The starting design is a 68-residue minibinder that lays two helices and their connecting loop against the strands and loops of its target, immunity protein 50 of a polymorphic toxin system from Planococcaceae.

Target sequence: MKEVIIKETDKLKGLKLRTAGRAANLFWLGFGEIIPITRRGETEEAPEFALHIQCAWRLSANFKIVVASQDLFVPRSDWAEDDEEFEWDIPGNNRFDERITDFLKVAAGTLFITEVQVDSLGGLKILMSNSFVLEVFPDSSEEWEFWRFFNRQQNSPHFVVSVNGVEYV

Starting binder sequence: LRISKMALMSKGEQKEVEEILDKISERIASKMLPRYEKTAPFTEGELESIFEHLPRMVKQIIKREFNL

Predicted complex (target, then binder):
């Protein structure tokens, strides 16, 4: 398992971070060159490589946590509490949306991956320029997809890491 | 140490709650997906994958929030 993951994630080395976001608590990032894609019959642009994370993760820089997976459930720093109940999924309400927006302002198109370290359980440590580090923590013993990595060109298979090991789907 | 409310139920009650959670989670996921379709650079294959997993992700969030 570890050796296969190392071989696959080696493709990340030298790639620029382009964008990042979420779908619920799924954290996604785009790396590499901007390429055309077809979506709902229209041509759009997207980064060549994608990483989708469905387990615990942490982004740090200079020995401080910039943002982490639990920040999705924390109100943004200037949340007004008077008459509103906190609804985490509304874009912009939570600490993750706030911190990722700030991160991308300085990082998109600027940061690049310098090294990827892999543990025996499918965990990742992705080192980037300017001392940024993304860590991915498989955090369930039940059947669960932890993360997947794929190239958006040519319907390439997705490399999937789960509690059951690795597979191409 | 907090014991989940599900663990205090009978097996029959647990099954009923799981079925309800499955239905609610699928409904919520289907309402959430259009929000993500318009704001992210997903291919059709990516959207299909996300929709397959989104109900389970919603279900786990609900269980966490309500200590189920």
């Amino acid at each position: 398992m570890k050796e296969v993951i190392i071989k696959e994630t080696d493709k990340l080395k030298g790639l620029k971070l382009r964008t990042a976001g979420r779908a619920a608590n799924l954290f996604w990032l785009g790396f590499g060159e901007i390429i055309p894609i077809t979506r709902r019959g229209e041509t759009e642009e997207a980064p060549e490589f994608a990483l989708h994370i469905q387990c615990a993760w942490r982004l740090s820089a200079n020995f401080k946590i910039v943002v982490a997976s639990q920040d999705l459930f924390v109100p943004r720093s200037d949340w007004a509490e008077d008459d509103e109940e906190f609804e985490w999924d509304i874009p912009g309400n939570n600490r993750f949306d706030e911190r990722i927006t700030d991160f991308l302002k300085v990082a998109a198109g600027t940061l690049f991956i310098t090294e990827v370290q892999v543990d025996s359980l499918g965990g990742l440590k992705i080192l980037m320029s300017n001392s940024f580090v993304l860590e991915v923590f498989p955090d369930s013993s039940e059947e669960w997809e932890f993360w997947r990595f794929f190239n958006r060109q040519q319907n390439s298979p997705h490399f999937v890491v789960s509690v059951n090991g690795v597979e191409y789907v | 140490l907090r014991i989940s409310k599900m663990a205090l139920m009978s097996k029959g009650e647990q099954k009923e709650v799981e079925e309800i959670l499955d239905k609610i989670s699928e409904r919520i996921a289907s309402k959430m997906l259009p929000r993500y379709e318009k704001t992210a650079p997903f291919t059709e294959g990516e959207l299909e994958s996300i929709f397959e997993h989104l109900p389970r992700m919603v279900k786990q969030i609900i269980k966490r929030e309500f200590n189920l």

On the binder's first helix, Arg35 and Tyr36 engage target Asp89. The loop runs past target Trp28, Arg39 and Arg40, and the second helix stretches from target His52 and Arg152 toward Trp144 and Trp88. All structures and binding effects here are computed predictions, not experimental findings. Each trial mutates the reference, meaning the best design so far.

Trial 1 changes tyrosine 36 to glutamine and proline 41 to glutamate. Tyr36 rests on target Ala23 and Ala24 and hydrogen bonds to Asp89 and the Ala24 backbone, while Pro41 touches target Ala46. The variant ranks lower than the reference. It has no reliable placement on the target, perhaps because it gives up both an aromatic anchor and a loop-stiffening proline.

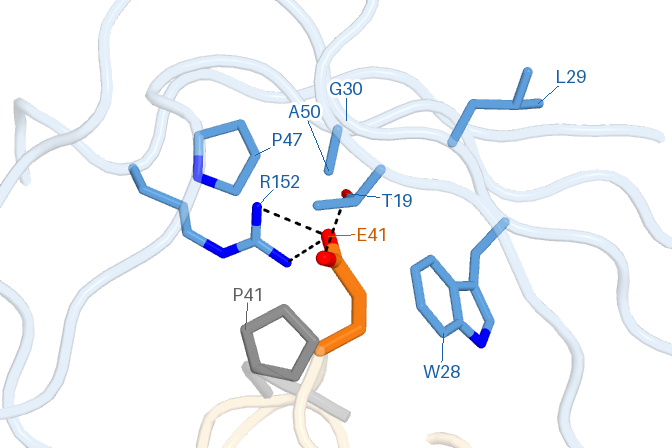
Proline 41 to glutamate near target Trp28, Pro47 and Arg152, with the old side chain gray, the new one orange and target residues blue. The close-ups each come from a single predicted structure, whose polar contacts are dashed; the description keeps to bonds found in a majority of the models.

Trial 2 combines alanine 40 to glycine, methionine 57 to phenylalanine and isoleucine 61 to methionine. Ala40 contacts target Trp28 and Arg39, Met57 lies against target Asn25, Leu26 and Trp144, and Ile61 meets target Asn25 and Trp88. Predicted binding is weaker. The new contacts are uncertain, but a rigid ring may fit poorly where methionine can bend.

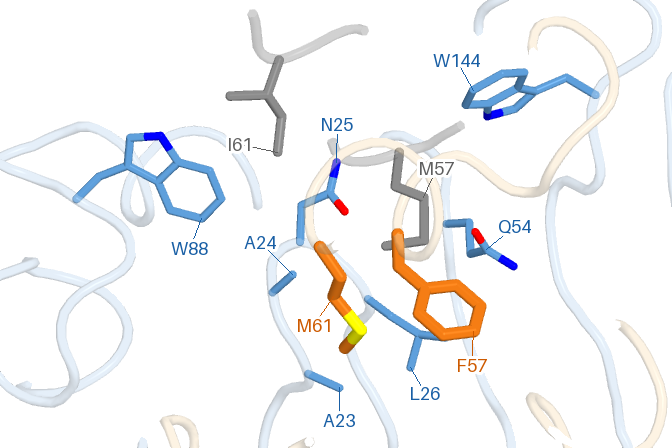
Methionine 57 to phenylalanine and isoleucine 61 to methionine, with target Asn25, Trp88 and Trp144.

Trial 3 mutates tyrosine 36 to lysine and glutamate 46 to histidine. Tyr36 bonds to target Asp89, while Glu46 hydrogen bonds to target His52, touches Phe150 and forms a salt bridge with Arg152. The pair is predicted to destabilize the complex. No dependable pose emerges; losing the negative charge beside target Arg152 is one plausible cost.

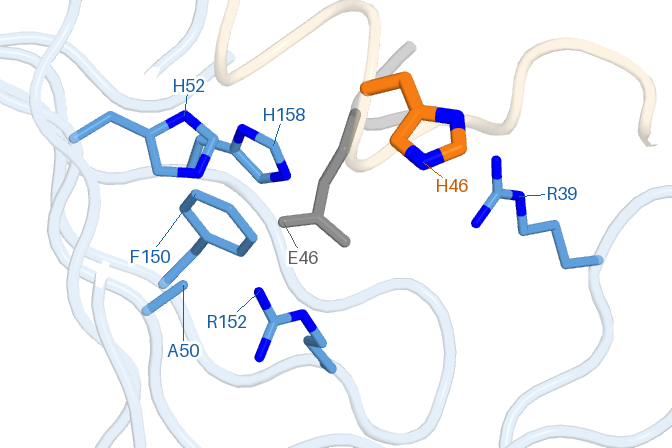
Glutamate 46 to histidine, overlaid on the reference pose near target His52, Phe150 and Arg152.

Trial 4 takes alanine 40 to valine and proline 41 to alanine, at loop positions touching target Trp28 and Ala46, respectively. This design ranks lower, and its binding mode is unresolved. Branched valine might crowd the tryptophan, or the loop might loosen without proline.

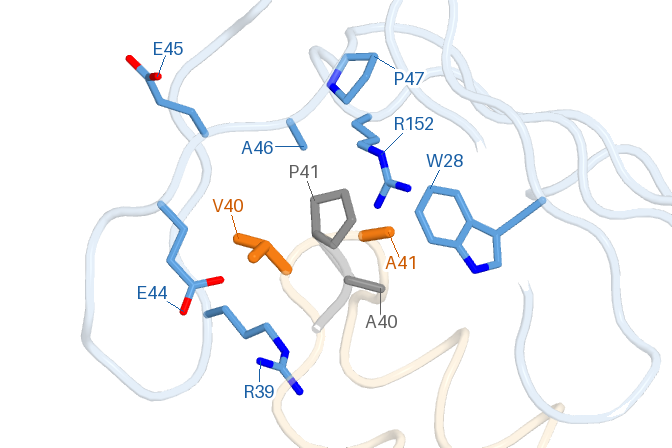
Alanine 40 to valine and proline 41 to alanine, with target Trp28, Arg39 and Ala46.

Trial 5 introduces tyrosine 36 to tryptophan, proline 41 to arginine and methionine 57 to asparagine. The original residues make nonpolar contacts that include target Ala23, Ala46 and Leu26, respectively. The set is predicted to be deleterious. Without a trustworthy pose the cause is open, though short, polar asparagine seems a poor substitute beside target Leu26 and Trp144.

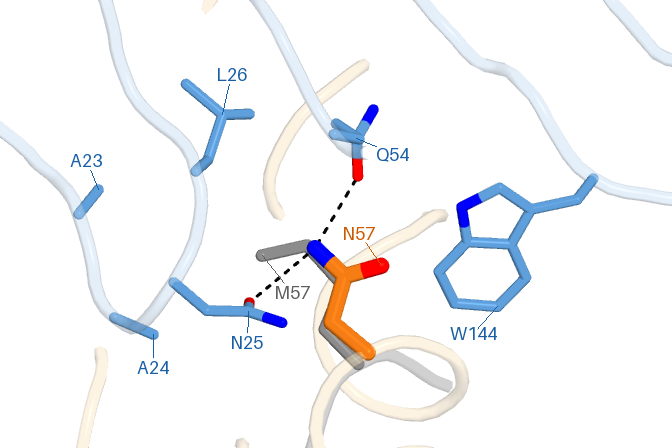
Methionine 57 to asparagine, with target Asn25, Leu26 and Trp144.

Trial 6 changes proline 41 to isoleucine, phenylalanine 42 to glutamine and glutamate 44 to glutamine. Pro41 meets target Ala46, Phe42 leans on target Trp28, and Glu44 hydrogen bonds to the backbone of target Arg40. Predicted binding weakens, and the binder's position is uncertain. Removing the ring next to Trp28 could contribute.

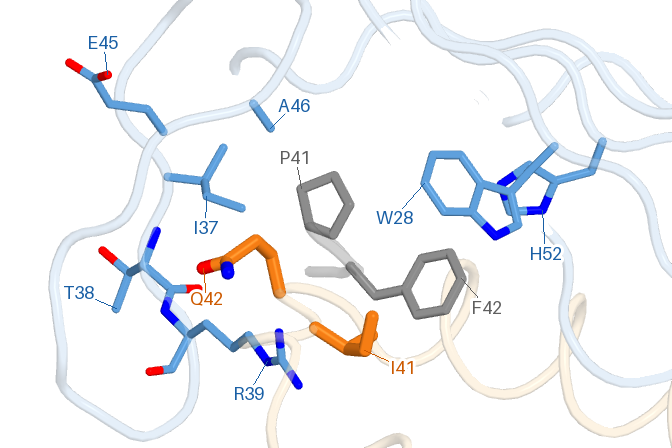
Proline 41 to isoleucine and phenylalanine 42 to glutamine, overlaid on the reference pose near target Trp28 and Ala46.

Trial 7 pairs glutamate 46 to glycine with glutamate 65 to aspartate. Glu46 links target His52 and Arg152, whereas Glu65 only grazes target Trp88. The variant ranks below the reference and cannot be placed reliably. Glycine is the likelier cause, since it removes a well-connected carboxylate and tends to weaken helices.

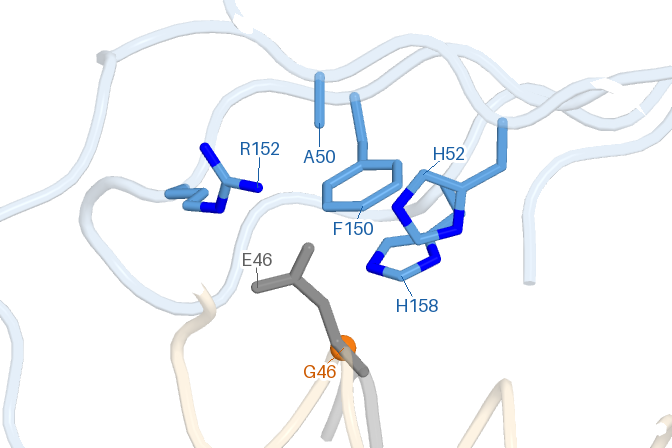
Glutamate 46 to glycine, overlaid on the reference pose near target His52, Phe150 and Arg152.

Trial 8 mutates threonine 43 to isoleucine, leucine 54 to serine and glutamate 65 to lysine. Thr43 sits against target Ile37 and Arg152; Leu54 brushes target Ala23 and Ala24, as Glu65 does Trp88. Together they are predicted to destabilize the complex. The new contacts are unknown, and serine may cost the binder some of its own hydrophobic packing.

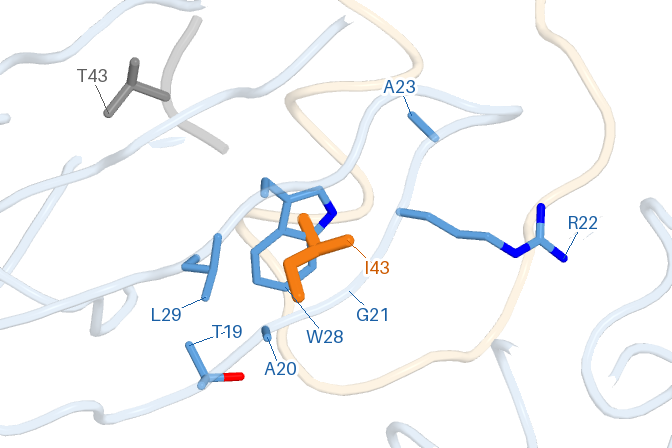
Threonine 43 to isoleucine, overlaid on the reference pose with target Thr19, Arg22 and Trp28.

Trial 9 changes proline 41 to leucine and phenylalanine 42 to tyrosine, where the loop meets target Ala46 and Trp28. Predicted binding is weaker, with no settled pose. Tyrosine preserves the ring, so suspicion falls on the lost proline, although the added hydroxyl could also interfere.

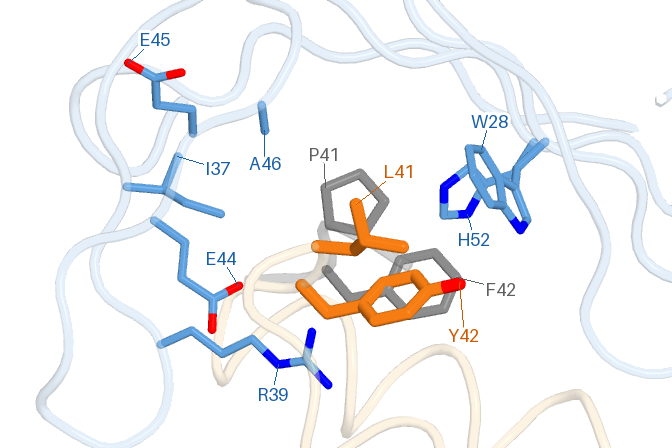
Proline 41 to leucine and phenylalanine 42 to tyrosine, overlaid on the reference pose near target Trp28 and Ala46.

Trial 10 combines alanine 40 to valine, phenylalanine 42 to methionine and leucine 54 to glutamate. Ala40 and Phe42 both touch target Trp28, and Leu54 skims target Ala23 and Ala24. The combination is predicted to be deleterious. Its geometry is unclear; disturbed packing around Trp28 and a charge in nonpolar surroundings are both possible reasons.

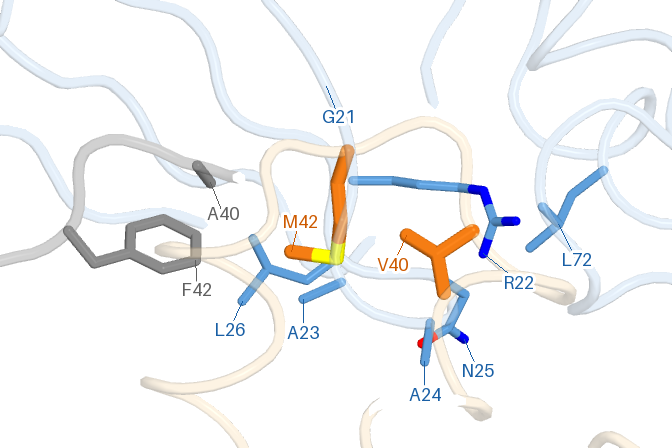
Alanine 40 to valine and phenylalanine 42 to methionine, overlaid on the reference pose with target Arg22, Ala23 and Ala24.

Trial 11 takes proline 41 to glycine and arginine 64 to lysine. Pro41 contacts target Ala46, while Arg64 hydrogen bonds to target Gln70 and lies against Phe73. The design ranks lower and lacks a convincing pose. Glycine may make the loop too mobile, and lysine keeps the charge without arginine's hydrogen-bonding geometry.

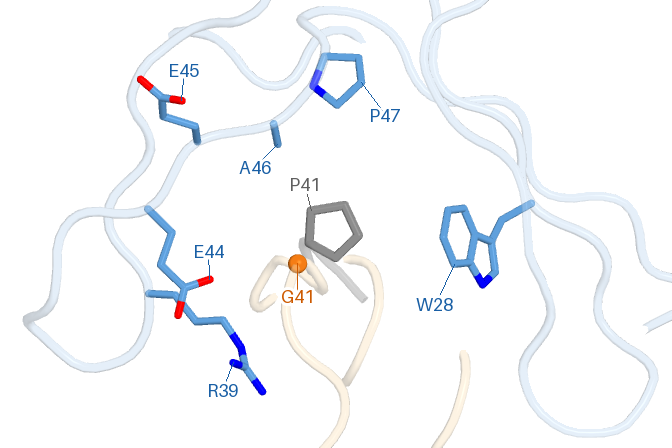
Proline 41 to glycine, with target Trp28, Ala46 and Pro47.

Trial 12 introduces tyrosine 36 to phenylalanine and glutamate 46 to tyrosine. The old side chains hydrogen bond to target Asp89 and His52, respectively. The mutations are predicted to destabilize the complex, so the starting design remains the reference. New contacts cannot be assigned, but the missing hydroxyl at 36 and carboxylate at 46 suggest that rings alone do not satisfy these polar partners.

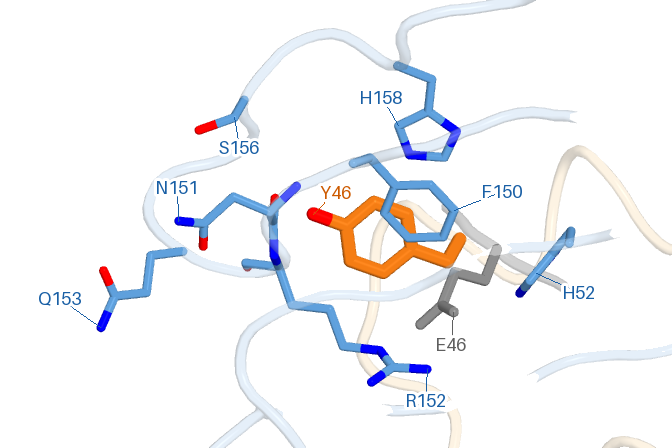
Glutamate 46 to tyrosine, overlaid on the reference pose near target His52, Phe150 and Arg152.

Trial 13 changes alanine 40 to glycine, phenylalanine 42 to histidine and glutamate 44 to aspartate. Ala40 and Phe42 lie against target Trp28, and Glu44 bonds to the backbone of target Arg40. Predicted binding is far stronger, and this variant becomes the reference.

Gly40 loses the Trp28 contact but keeps a backbone hydrogen bond to target Arg39. His42 still presents a ring to Trp28, and Asp44 retains the Arg40 bond while settling against both arginines. Elsewhere, the Pro41 backbone gains a hydrogen bond to target Arg152, and binder His53 meets target Gln54. Binder Arg35 now rests against target Asp89, giving up that residue's backbone and Pro91, and Glu46 loses its packing against Arg152. Smaller side chains may let the loop seat more closely. No single mutation can be credited, and Gly40 also appears in the lower-ranked trial 2.

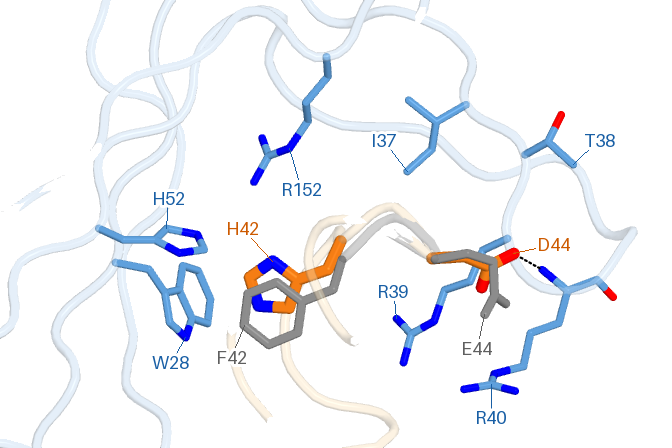
Phenylalanine 42 to histidine and glutamate 44 to aspartate, with target Trp28, Arg39 and Arg40.

Trial 14 mutates arginine 35 to tyrosine, tyrosine 36 to glutamine and serine 49 to aspartate. Arg35 forms a salt bridge with target Asp89, Tyr36 bonds to the same residue and covers target Ala23 and Ala24, and Ser49 hydrogen bonds to target Arg148. The variant ranks far lower, with no well-defined pose. Replacing both partners of Asp89 plausibly releases the first helix.

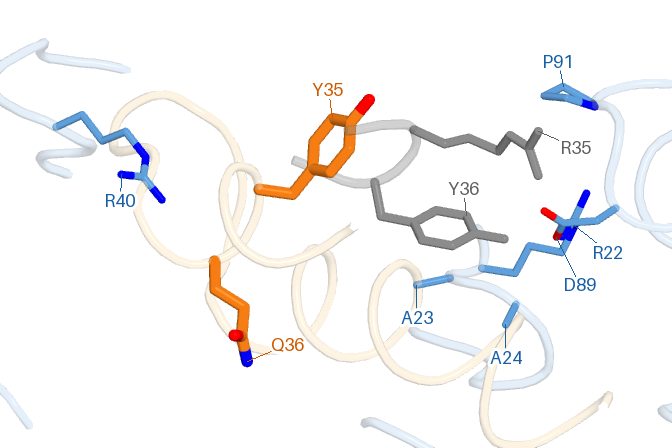
Arginine 35 to tyrosine and tyrosine 36 to glutamine, overlaid on the reference pose near target Ala23, Ala24 and Asp89.

Trial 15 pairs serine 25 to alanine with glutamate 46 to aspartate. Ser25 has no consistent target contact, while Glu46 engages target His52, Phe150 and Arg152. The pair is predicted to be beneficial, and both mutations enter the reference.

Asp46 keeps those interactions with a shorter side chain. Nearby, binder Ser49 gains a hydrogen bond to target His52 and packing against Arg148, and binder Ile50 reaches target Ala23. In exchange, Tyr36 loses its bond to the target Ala24 backbone, and Asp44 its packing against target Arg39 and Arg40. The shorter acid may draw the second helix inward, though Ala25, still without a target partner, could help by favoring the first helix's fold.

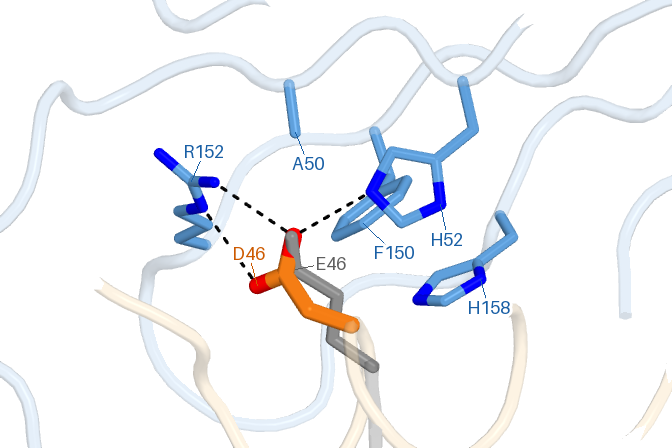
Glutamate 46 to aspartate, with target His52, Phe150 and Arg152.

Trial 16 takes glutamate 37 to aspartate and aspartate 46 to threonine. These acids form salt bridges with target Arg40 and Arg152, respectively. Predicted binding is much weaker, and the bound arrangement is uncertain. Threonine cannot supply the charge that pairs with Arg152, and a shorter acid at 37 may fall short of Arg40.

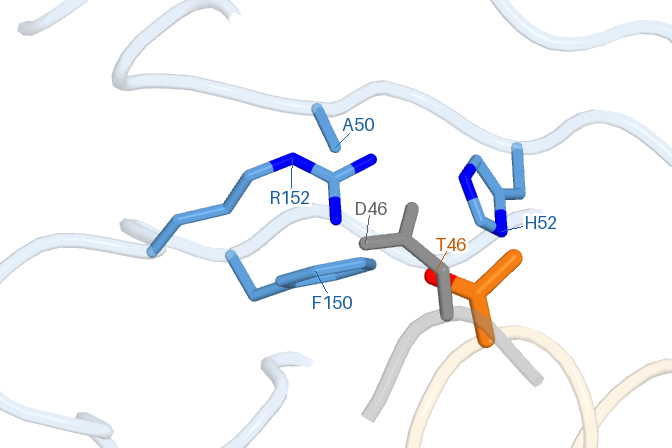
Aspartate 46 to threonine, with target His52, Phe150 and Arg152.

Trial 17 changes lysine 38 to asparagine and proline 55 to glutamine. Neither original residue holds a persistent contact with the target. The mutations are predicted to stabilize the complex and are both kept.

Asn38 hydrogen bonds to target Arg39, while Gln55 finds no regular partner. Binder Pro41 now touches target Pro47, and binder Arg56 bonds to target Gln54 and lies against Glu145. Removing a positive charge near the target's arginines may help, as may relieving the second helix of a proline, which interrupts backbone hydrogen bonding. The trial does not separate these effects.

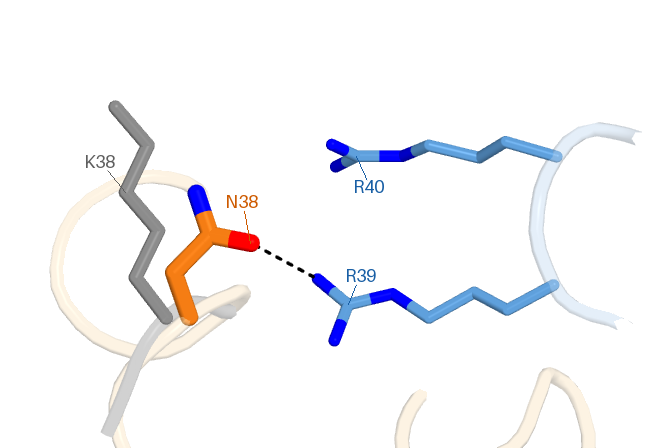
Lysine 38 to asparagine, with target Arg39 and Arg40.

The best design overall is that of trial 17, which ranks far higher than the start and has a confidently modelled interface. It carries Ala25, Asn38, Gly40, His42, Asp44, Asp46 and Gln55.

Final binder sequence: LRISKMALMSKGEQKEVEEILDKIAERIASKMLPRYENTGPHTDGDLESIFEHLQRMVKQIIKREFNL

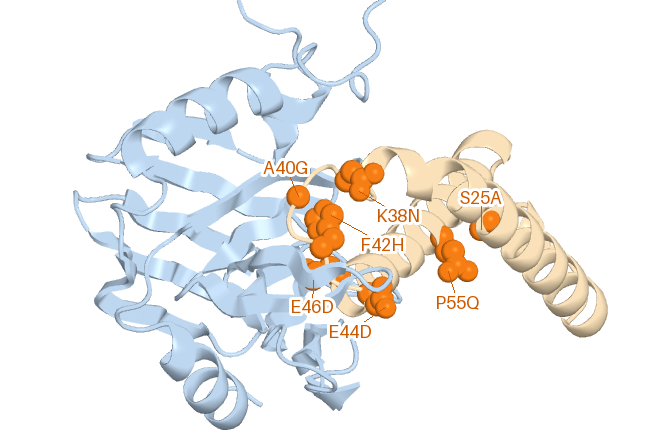
The whole final complex, with the target pale blue, the binder pale orange and side chains that differ from the start as orange spheres.

The predictions favor a binder that matches this target's charges while fitting compact side chains against its surface, although every trial changes several residues and single-position preferences remain inferences. On the first helix, they favor a positive Arg35 and a hydroxyl-bearing Tyr36 facing target Asp89, with the tyrosine ring over Ala23 and Ala24. In the loop, they favor the long acid Glu37 toward target Arg40, neutral Asn38 toward Arg39, and Thr43 against Ile37 and Arg152. Rigid Pro41 and the small ring of His42 cover target Trp28. Gly40 and Asp44 make no steady contacts in the final model and may serve the loop's shape.

On the second helix, the predictions favor a short acid at 46 for target His52, Phe150 and Arg152, supported by small, polar Ser49. Nonpolar Ile50 and Met57 cover target Ala23 to Asn25, and binder Glu52, His53, Arg56 and Gln60 meet target Arg148, Gln54, Glu145 and Trp144, respectively. The models disfavor every tested combination that replaces Tyr36, Pro41 or Met57, removes the acid at 46, or puts valine at 40.